Client: The target is a bacterial N-acetyltransferase: MIRNEAAGRFELRLDDGHVAFADYRLRDGKVLFPHTVVPPHHEGQGIGSAIAKASLDWARDEGLQVVPACSFYATYMKRHPEFHDLLDADHRERLGL

The starting antibody Fv, numbered sequentially along each chain, is: VH: QVQLQESGPGLVKPSETLSLTCTVSGFSVNDDNWHWVRQAPGKGLEWLGVILLVGLEFYNTPFTSRLTISVDTSKNQFSLKLSSVTAADTAVYYCARQKNNALDHWGQGTLVTVSS VL: EIVLTQSPDFQSVTPKEKVTITCRASQSVRAFLHWYQQKPDQSPKLLIKHASFLESGIPSRFSGSGSGTDFTLTINSLEAEDAATYYCQQSNDFISTFGQGTKLEIK

Computed backbone of the complex, before any changes:
């Protein structure tokens, strides 16, 4: 798992040389995750979840609030209560948390 | 399967507010990002705005002062309000779902005419 | 604002021919460029996402390429039902934009 700071994304190189990634944007003490891309033939293997976990752990360590701007991150965070404290109160309420 | 259906009045008087609703079926409105796009007769597609699943809103620059997008979770709907309309706002209005960064599902579109 | 300029605006084409439509962005959109087909009196339909990924159910005669600022939609061996208007759209920014459209007619 690599944080490519120049490209603004978390990357995971897969066994066949393809790359899965999640984009991020830093803004005013927050990190937004607007795009998650897993190569179609690698879907269903927990790759997106591994990227989400690594990036959310990093956001906690950096003291950042998280904005899940794509459905993958929103769904992941709903199912993983250990990351709910990274959401502000308005976003938690809209996600039903 | 995801289905989107626009609804609202087909005729709106100038200076009034255009109100449209998109009813979402087969998917929760809280689980994705939702867009409005319009098309004036004989013209191209014009992107209006998006509401993110966390409630953040982004609008095309010319519409920032007149356009509001909102969600009604209890009805599984999202809505558009465009204030102070003129004849230039006559168009077919589409709602659309964003999946994998693209607009993969669109409503049928509803024509709204702005006329006295 | 990211402006997308399509070329050509209009093209009259013969069935079985190869057709190429281009989309140029005023600044890099990386690979966040998508193509849509709109037939008369119908809603737009997603054809290609992320420059080159064919949407499920779309015929393989459609393909896309490019990254950054220059993108191409190709129709290999055009069929009559491909007469439509084609739009590119960028989603690199939360504020999205569409190209002005390219109309294809059969003849």
């Amino acid at each position: 798992m690599i944080r490519n700071e120049a490209a603004g994304r978390f990357e995971l190189r897969l066994d066949d040389g393809h790359v899965a990634f999640a984009d991020y944007r830093l803004r005013d003490g927050k990190v937004l995750f607007p795009h998650t891309v897993v190569p179609p033939h690698h879907e269903g293997q927990g790759i997106g979840s591994a990227i989400a976990k690594a990036s959310l752990d990093w956001a906690r360590d950096e003291g950042l609030q998280v904005v899940p701007a794509c459905s993958f991150y929103a769904t992941y965070m709903k199912r993983h209560p250990e990351f709910h404290d990274l959401l502000d109160a308005d976003h938690r309420e809209r996600l039903g948390l | 399967q995801v289905q989107l259906q626009e609804s609202g009045p087909g005729l709106v008087k100038p200076s009034e507010t255009l109100s449209l609703t998109c009813t979402v079926s087969g998917f929760s409105v809280n689980d994705d990002n939702w867009h409005w796009v319009r098309q004036a007769p004989g013209k191209g597609l014009e992107w209006l705005g998006v509401i993110l699943l966390v409630g953040l809103e982004f609008y095309n620059t010319p519409f920032t002062s007149r356009l509001t997008i909102s969600v009604d979770t209890s009805k599984n709907q999202f809505s558009l309000k465009l204030s102070s309309v003129t004849a230039a706002d006559t168009a077919v209005y589409y709602c659309a779902r964003q999946k994998n960064n693209a607009l993969d599902h669109w409503g049928q579109g509803t024509l709204v005419t702005v006329s006295s | 604002e990211i402006v997308l300029t399509q070329s050509p605006d209009f093209q009259s084409v013969t069935p079985k021919e190869k057709v190429t439509i281009t989309c140029r962005a005023s600044q890099s959109v990386r690979a966040f460029l998508h193509w849509y087909q709109q037939k008369p009196d119908q809603s737009p339909k997603l054809l290609i996402k992320h420059a080159s990924f064919l949407e499920s159910g779309i015929p393989s005669r459609f393909s896309g390429s490019g990254s950054g600022t220059d993108f191409t939609l190709t129709i290999n061996s055009l069929e009559a039902e491909d007469a439509a208007t084609y739009y590119c759209q960028q989603s690199n920014d939360f504020i999205s934009t569409f190209g002005q459209g390219t109309k294809l007619e059969i003849k």

Consultant: All structures and binding outcomes here are computed predictions, not measurements.

Client: What happens to binding in the heavy-chain N30→S variant?

Consultant: It likely stays put. In CDR-H1, asparagine only grazes target R94 and L95, and serine grazes target K78 and R94. Neither appears to contribute much, and N30 stays.

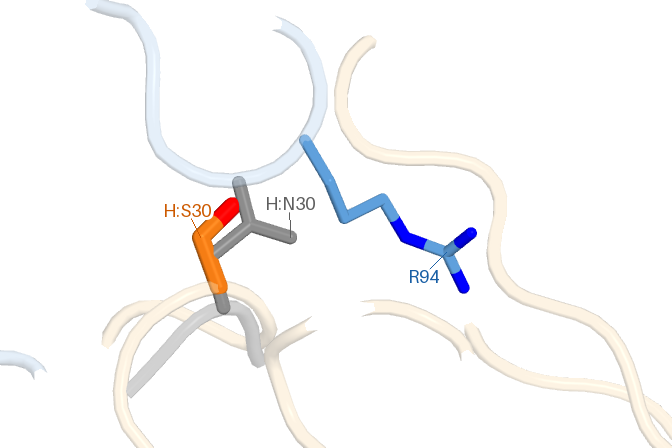
Heavy-chain N30→S near target R94, with the old side chain gray, the new one orange and target residues blue. Each close-up shows one of several predicted models, with close polar atoms joined by dashes; some don't hold up in repeat predictions, and the text doesn't count them.

Client: Do heavy-chain L53→V and light-chain N92→E make a weaker binder?

Consultant: Not weaker; predicted to be far stronger, in fact. In CDR-H2, the shorter valine keeps target A74 but leaves C70. In CDR-L3, glutamate retains the backbone hydrogen bond to target R25 and may suit its positive charge, although light-chain D93 loses its salt bridge there. Heavy-chain N30 gains a backbone hydrogen bond to target K78. The credit cannot be divided, and this variant becomes the current lead.

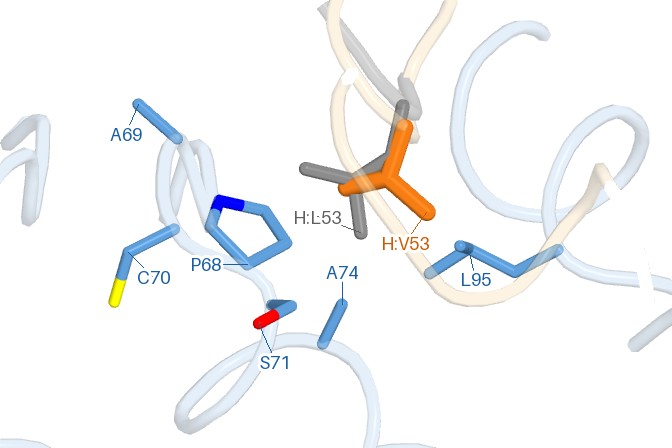
Heavy-chain L53→V with target C70, A74 and their neighbors.

Client: Is heavy-chain L52→D with light-chain F53→T an upgrade over the current lead?

Consultant: No, it's a large predicted downgrade. The CDR-H2 leucine rests on target A69, and the CDR-L2 phenylalanine on target P39 and P40. The variant cannot be placed reliably on the target, so lost hydrophobic packing is only a plausible explanation.

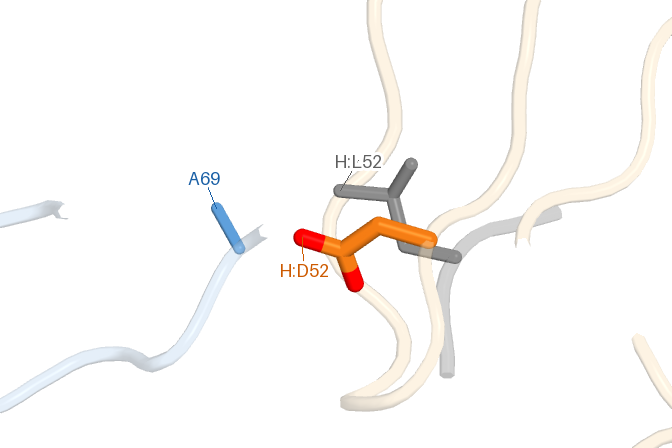
Heavy-chain L52→D with target A69.

Client: What happens to binding with heavy-chain D31→N?

Consultant: It likely holds steady. This CDR-H1 residue trades a salt bridge with target K78 for a hydrogen bond, suggesting that a neutral polar partner suffices. D31 stays.

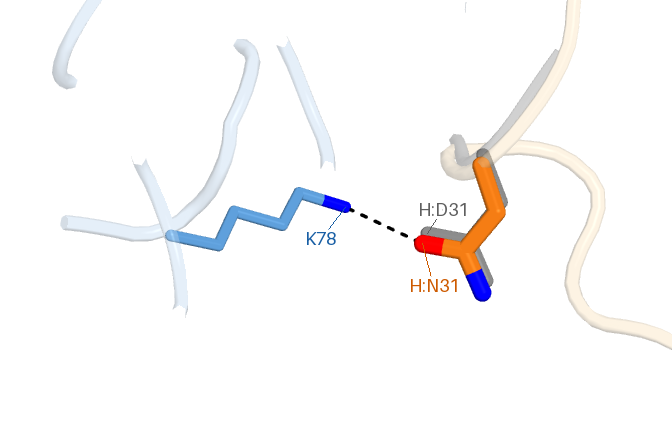
Heavy-chain D31→N with target K78.

Client: Might light-chain A31→S and F53→T weaken binding?

Consultant: Yes, a weaker binder is predicted. Neither alanine nor serine at this CDR-L1 position engages the target consistently. Threonine merely brushes target P40, where phenylalanine covers P39 and P40. Aromatic rings stack well on prolines, so that loss is the likelier cause, though it isn't isolated.

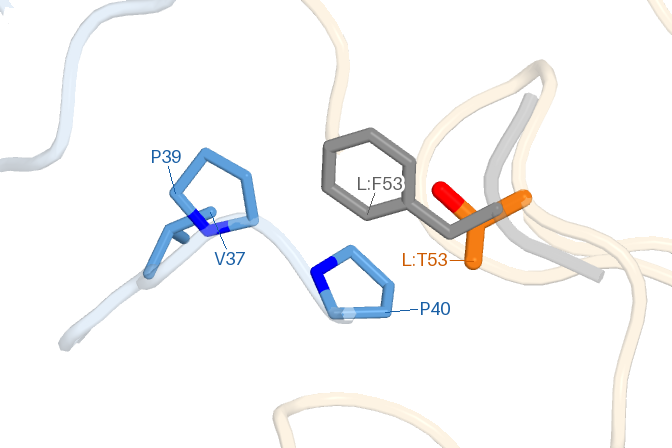
Light-chain F53→T with target V37, P39 and P40.

Client: Is light-chain A31→Q an upgrade?

Consultant: Yes, it's a predicted upgrade. Glutamine reaches target F21, on a strand, where alanine makes no lasting contact, and light-chain E92 gains a salt bridge with target R25. Length probably matters, since serine also falls short. Q31 joins the current lead.

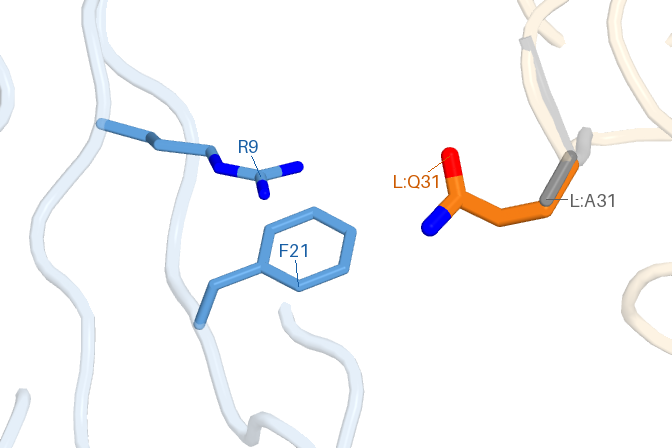
Light-chain A31→Q with target R9 and F21.

Client: What does heavy-chain D32→F do to binding?

Consultant: It likely goes up, so F32 is kept. The local contacts don't explain this: in CDR-H1, aspartate hydrogen-bonds to target S71, which phenylalanine only skims. Heavy-chain V53 does gain packing against target L95, so the benefit may be indirect.

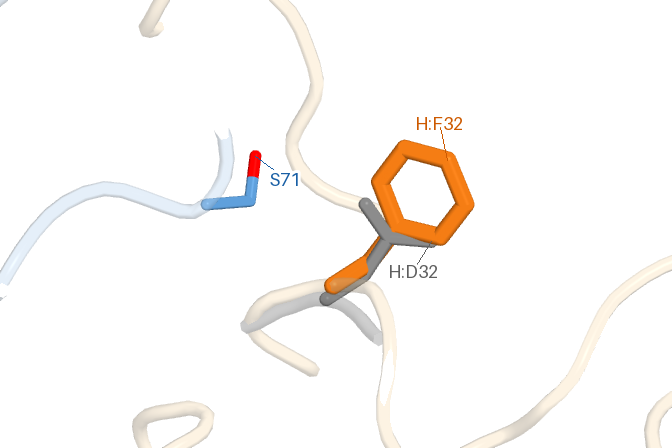
Heavy-chain D32→F with target S71.

Client: Would heavy-chain V53→F with light-chain F32→H give a weaker binder?

Consultant: Yes, a far weaker one in the predictions. Phenylalanine adds target P68, A69 and C70 to valine's A74 and L95. In CDR-L1, histidine gains hydrogen bonds to target D23 and H35 but loses V37. Despite some gains elsewhere, heavy-chain N30 loses its bond to target K78, heavy-chain V54 its packing on target L95, and light-chain Q31 its packing on target F21. The added bulk may displace neighbors, though either mutation could be responsible.

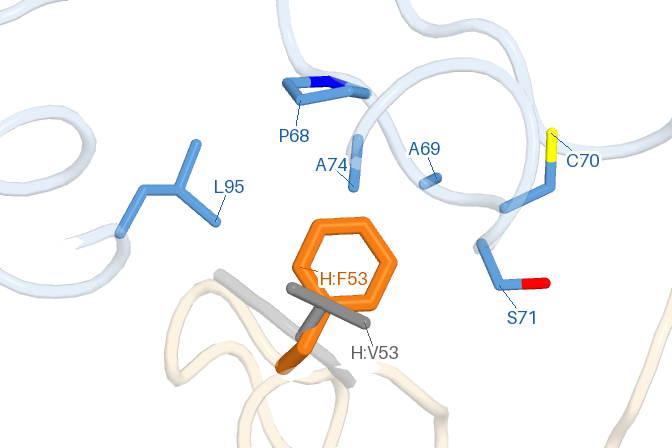
Heavy-chain V53→F with target P68, A69, C70, A74 and L95.

Client: Is heavy-chain L52→D plus N101→D an upgrade?

Consultant: No, it's modelled as a large downgrade. D52 gives up leucine's packing on target A69 and finds no stable replacement. In CDR-H3, D101 still lies against target H35 and now hydrogen-bonds to it, but drops asparagine's bond to the target T36 backbone. Light-chain E92 also loses its backbone bond to target R25. Both variants carrying L52→D fare badly, suggesting, without proving, that this nonpolar spot disfavors charge.

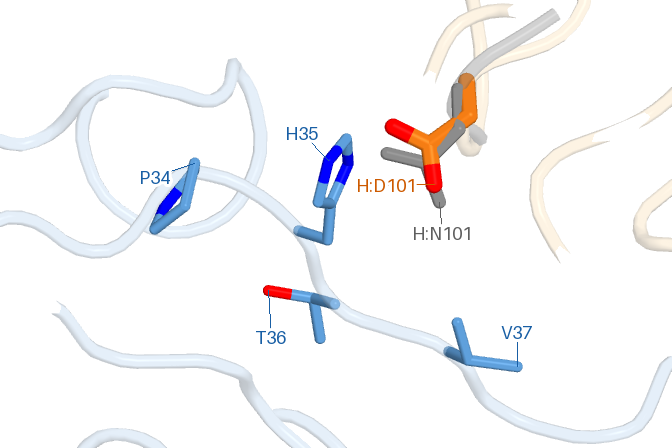
Heavy-chain N101→D with target P34, H35, T36 and V37.

Client: What happens to binding in the heavy-chain Q98→N variant?

Consultant: It likely stays put. Either amide in CDR-H3 hardly reaches target S71. Heavy-chain N101 shifts its hydrogen bond from the backbone of target T36 to that of P34, apparently an even trade. Q98 remains.

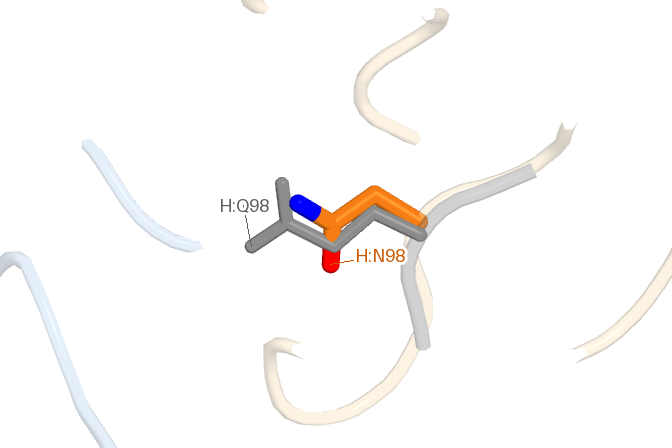
Heavy-chain Q98→N, with no target residue close enough to draw.

Client: Could you tell me whether heavy-chain G55→Y weakens binding?

Consultant: Yes, binding is expected to be much weaker. Tyrosine packs against target R94, which the CDR-H2 glycine only grazes, so the contacts don't explain the drop. The loop may need glycine's small size or backbone freedom.

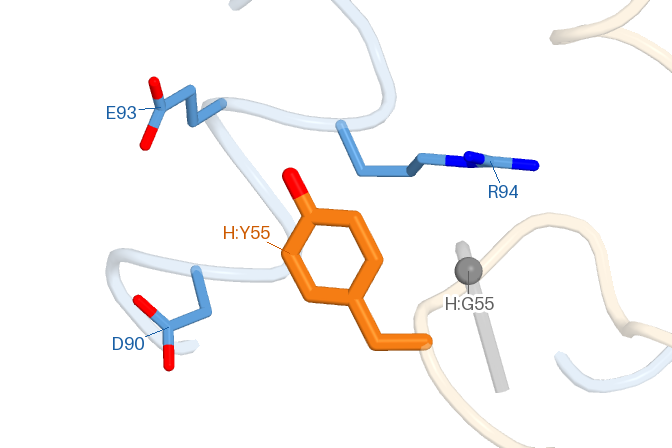
Heavy-chain G55→Y with target D90, E93 and R94.

Client: Is light-chain R30→I with E92→L an upgrade over the current lead?

Consultant: No, it's a steep predicted downgrade. In CDR-L1, isoleucine loses arginine's salt bridge with target D23 and makes no steady contact. Leucine keeps the backbone bond to target R25 but not glutamate's salt bridge. Some like-charge pairings disappear and light-chain D93 regains its bridge to target R25, but this seems insufficient, especially as packing on target V37 and L95 also thins.

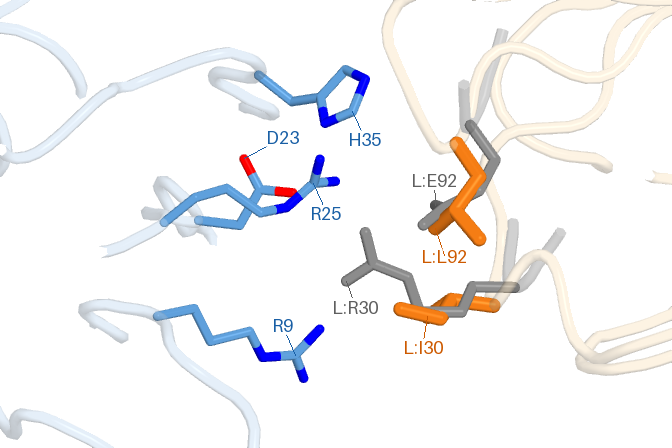
Light-chain R30→I and E92→L with target R9, D23, R25 and H35.

Client: What happens to binding with light-chain F32→Y and E92→W?

Consultant: It likely rises, and both enter the current lead. Tyrosine leaves target F21 but retains H35 and V37, and both packs against and hydrogen-bonds to D23. Tryptophan keeps the backbone bond to target R25, gives up the salt bridge, and lies against target H35. It also removes a negative charge near target D23. Light-chain R30 gains a bond to the target A7 backbone, while heavy-chain V53 leaves target L95. Large aromatics with polar groups may suit these strands, but neither mutation is tried alone.

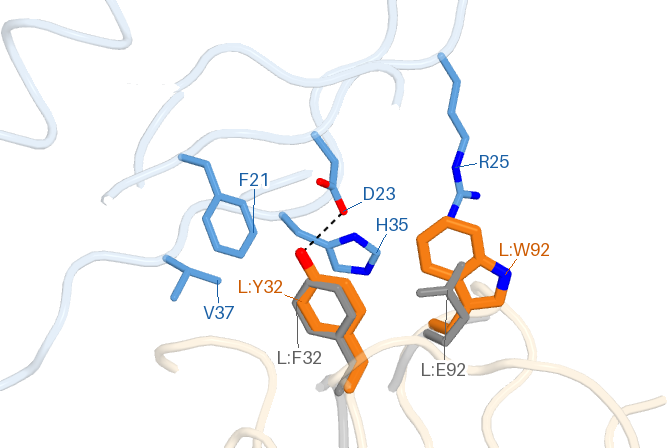
Light-chain F32→Y and E92→W with target F21, D23, R25, H35 and V37.

Client: Does light-chain F94→M make a weaker binder?

Consultant: Not weaker, just about equivalent in the predictions. The CDR-L3 phenylalanine sits on target L32, P34 and A69, while methionine only brushes the last two. New packing of light-chain W92 against target R25 may compensate. F94 stays.

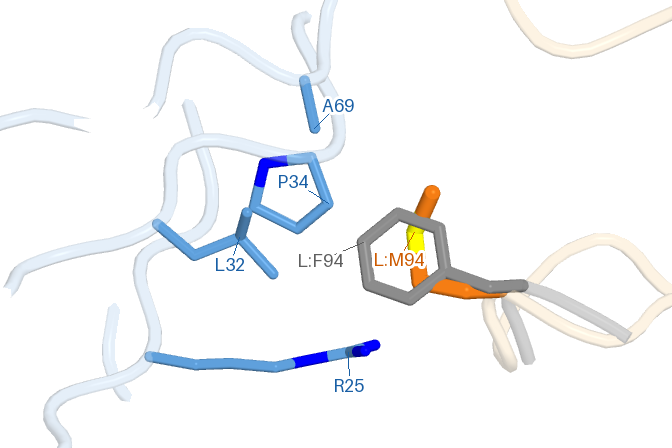
Light-chain F94→M with target R25, L32, P34 and A69.

Client: Is heavy-chain D31→Q with light-chain F94→Y an upgrade?

Consultant: No, it's a predicted downgrade. Glutamine loses the salt bridge to target K78 and only skims S71 and T75, while heavy-chain N30 loses its bond to that lysine too. Tyrosine leaves phenylalanine's nonpolar patch and just grazes target R25, perhaps because its hydroxyl fits the patch poorly. Either loss could matter.

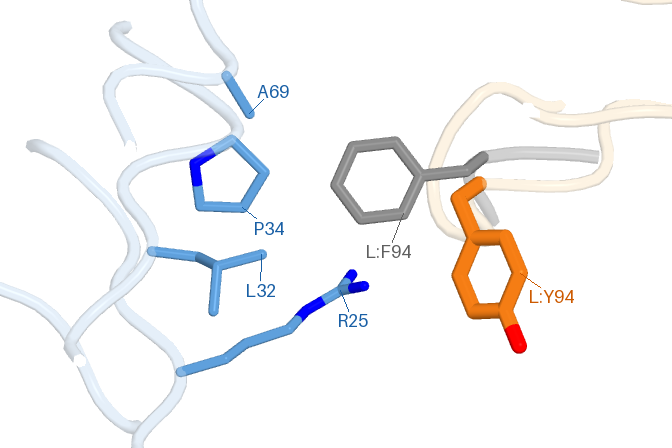
Light-chain F94→Y with target R25, L32, P34 and A69.

Client: Might heavy-chain F32→L and V53→I weaken binding?

Consultant: Yes, weaker binding is expected. Leucine, like phenylalanine, scarcely meets target S71. Isoleucine keeps target A74 but exchanges S71 for L95, and heavy-chain N30 loses its bond to target K78. That bond is also missing with leucine or phenylalanine at heavy-chain 53, hinting that larger residues crowd the site, though each comparison involves another mutation.

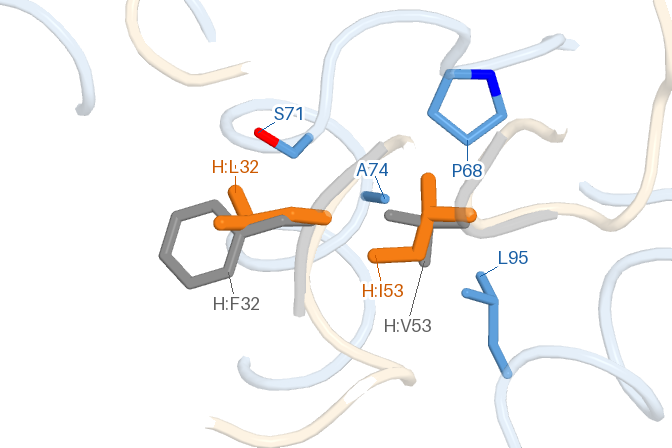
Heavy-chain F32→L and V53→I with target P68, S71, A74 and L95.

Client: Which design is best overall?

Consultant: The one carrying heavy-chain D32→F and L53→V with light-chain A31→Q, F32→Y and N92→W. It is predicted to bind far better than the start, with a confidently modelled interface.

Its sequence is: VH: QVQLQESGPGLVKPSETLSLTCTVSGFSVNDFNWHWVRQAPGKGLEWLGVILVVGLEFYNTPFTSRLTISVDTSKNQFSLKLSSVTAADTAVYYCARQKNNALDHWGQGTLVTVSS VL: EIVLTQSPDFQSVTPKEKVTITCRASQSVRQYLHWYQQKPDQSPKLLIKHASFLESGIPSRFSGSGSGTDFTLTINSLEAEDAATYYCQQSWDFISTFGQGTKLEIK

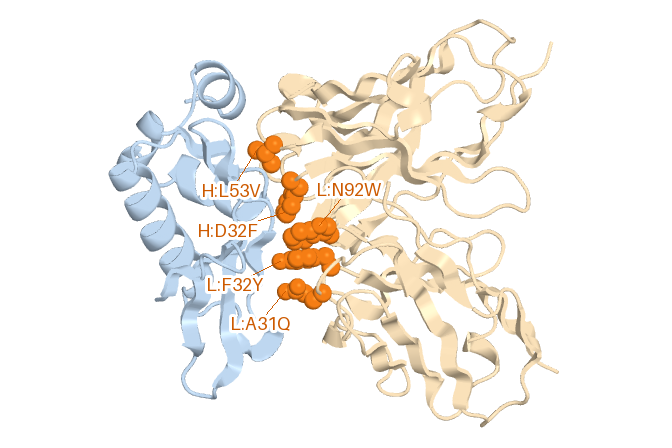
The final complex, with the target pale blue, the binder pale orange and side chains that differ from the start as orange spheres.

Client: What does this target want from a binder?

Consultant: Around target P68, A69 and the nearby helices, the predictions favor aliphatic side chains at heavy-chain 52 to 54, with compact valine at 53. They also favor phenylalanine at heavy-chain 32, and aspartate or asparagine at heavy-chain 31 to meet target K78.

Along the target's strands, they favor light-chain Q31 reaching target F21, light-chain Y32 and W92 around target H35, and light-chain backbone hydrogen bonds to target R25 and H35. Light-chain F53 and F94 supply nonpolar cover for target P40 and P34, with methionine tolerated at 94.

They disfavor tyrosine at heavy-chain 55. Judging from paired mutations only, they also disfavor aspartate at heavy-chain 52, extra bulk at heavy-chain 53, a small polar residue at light-chain 53, and aliphatic replacements for the charges at light-chain 30 and 92.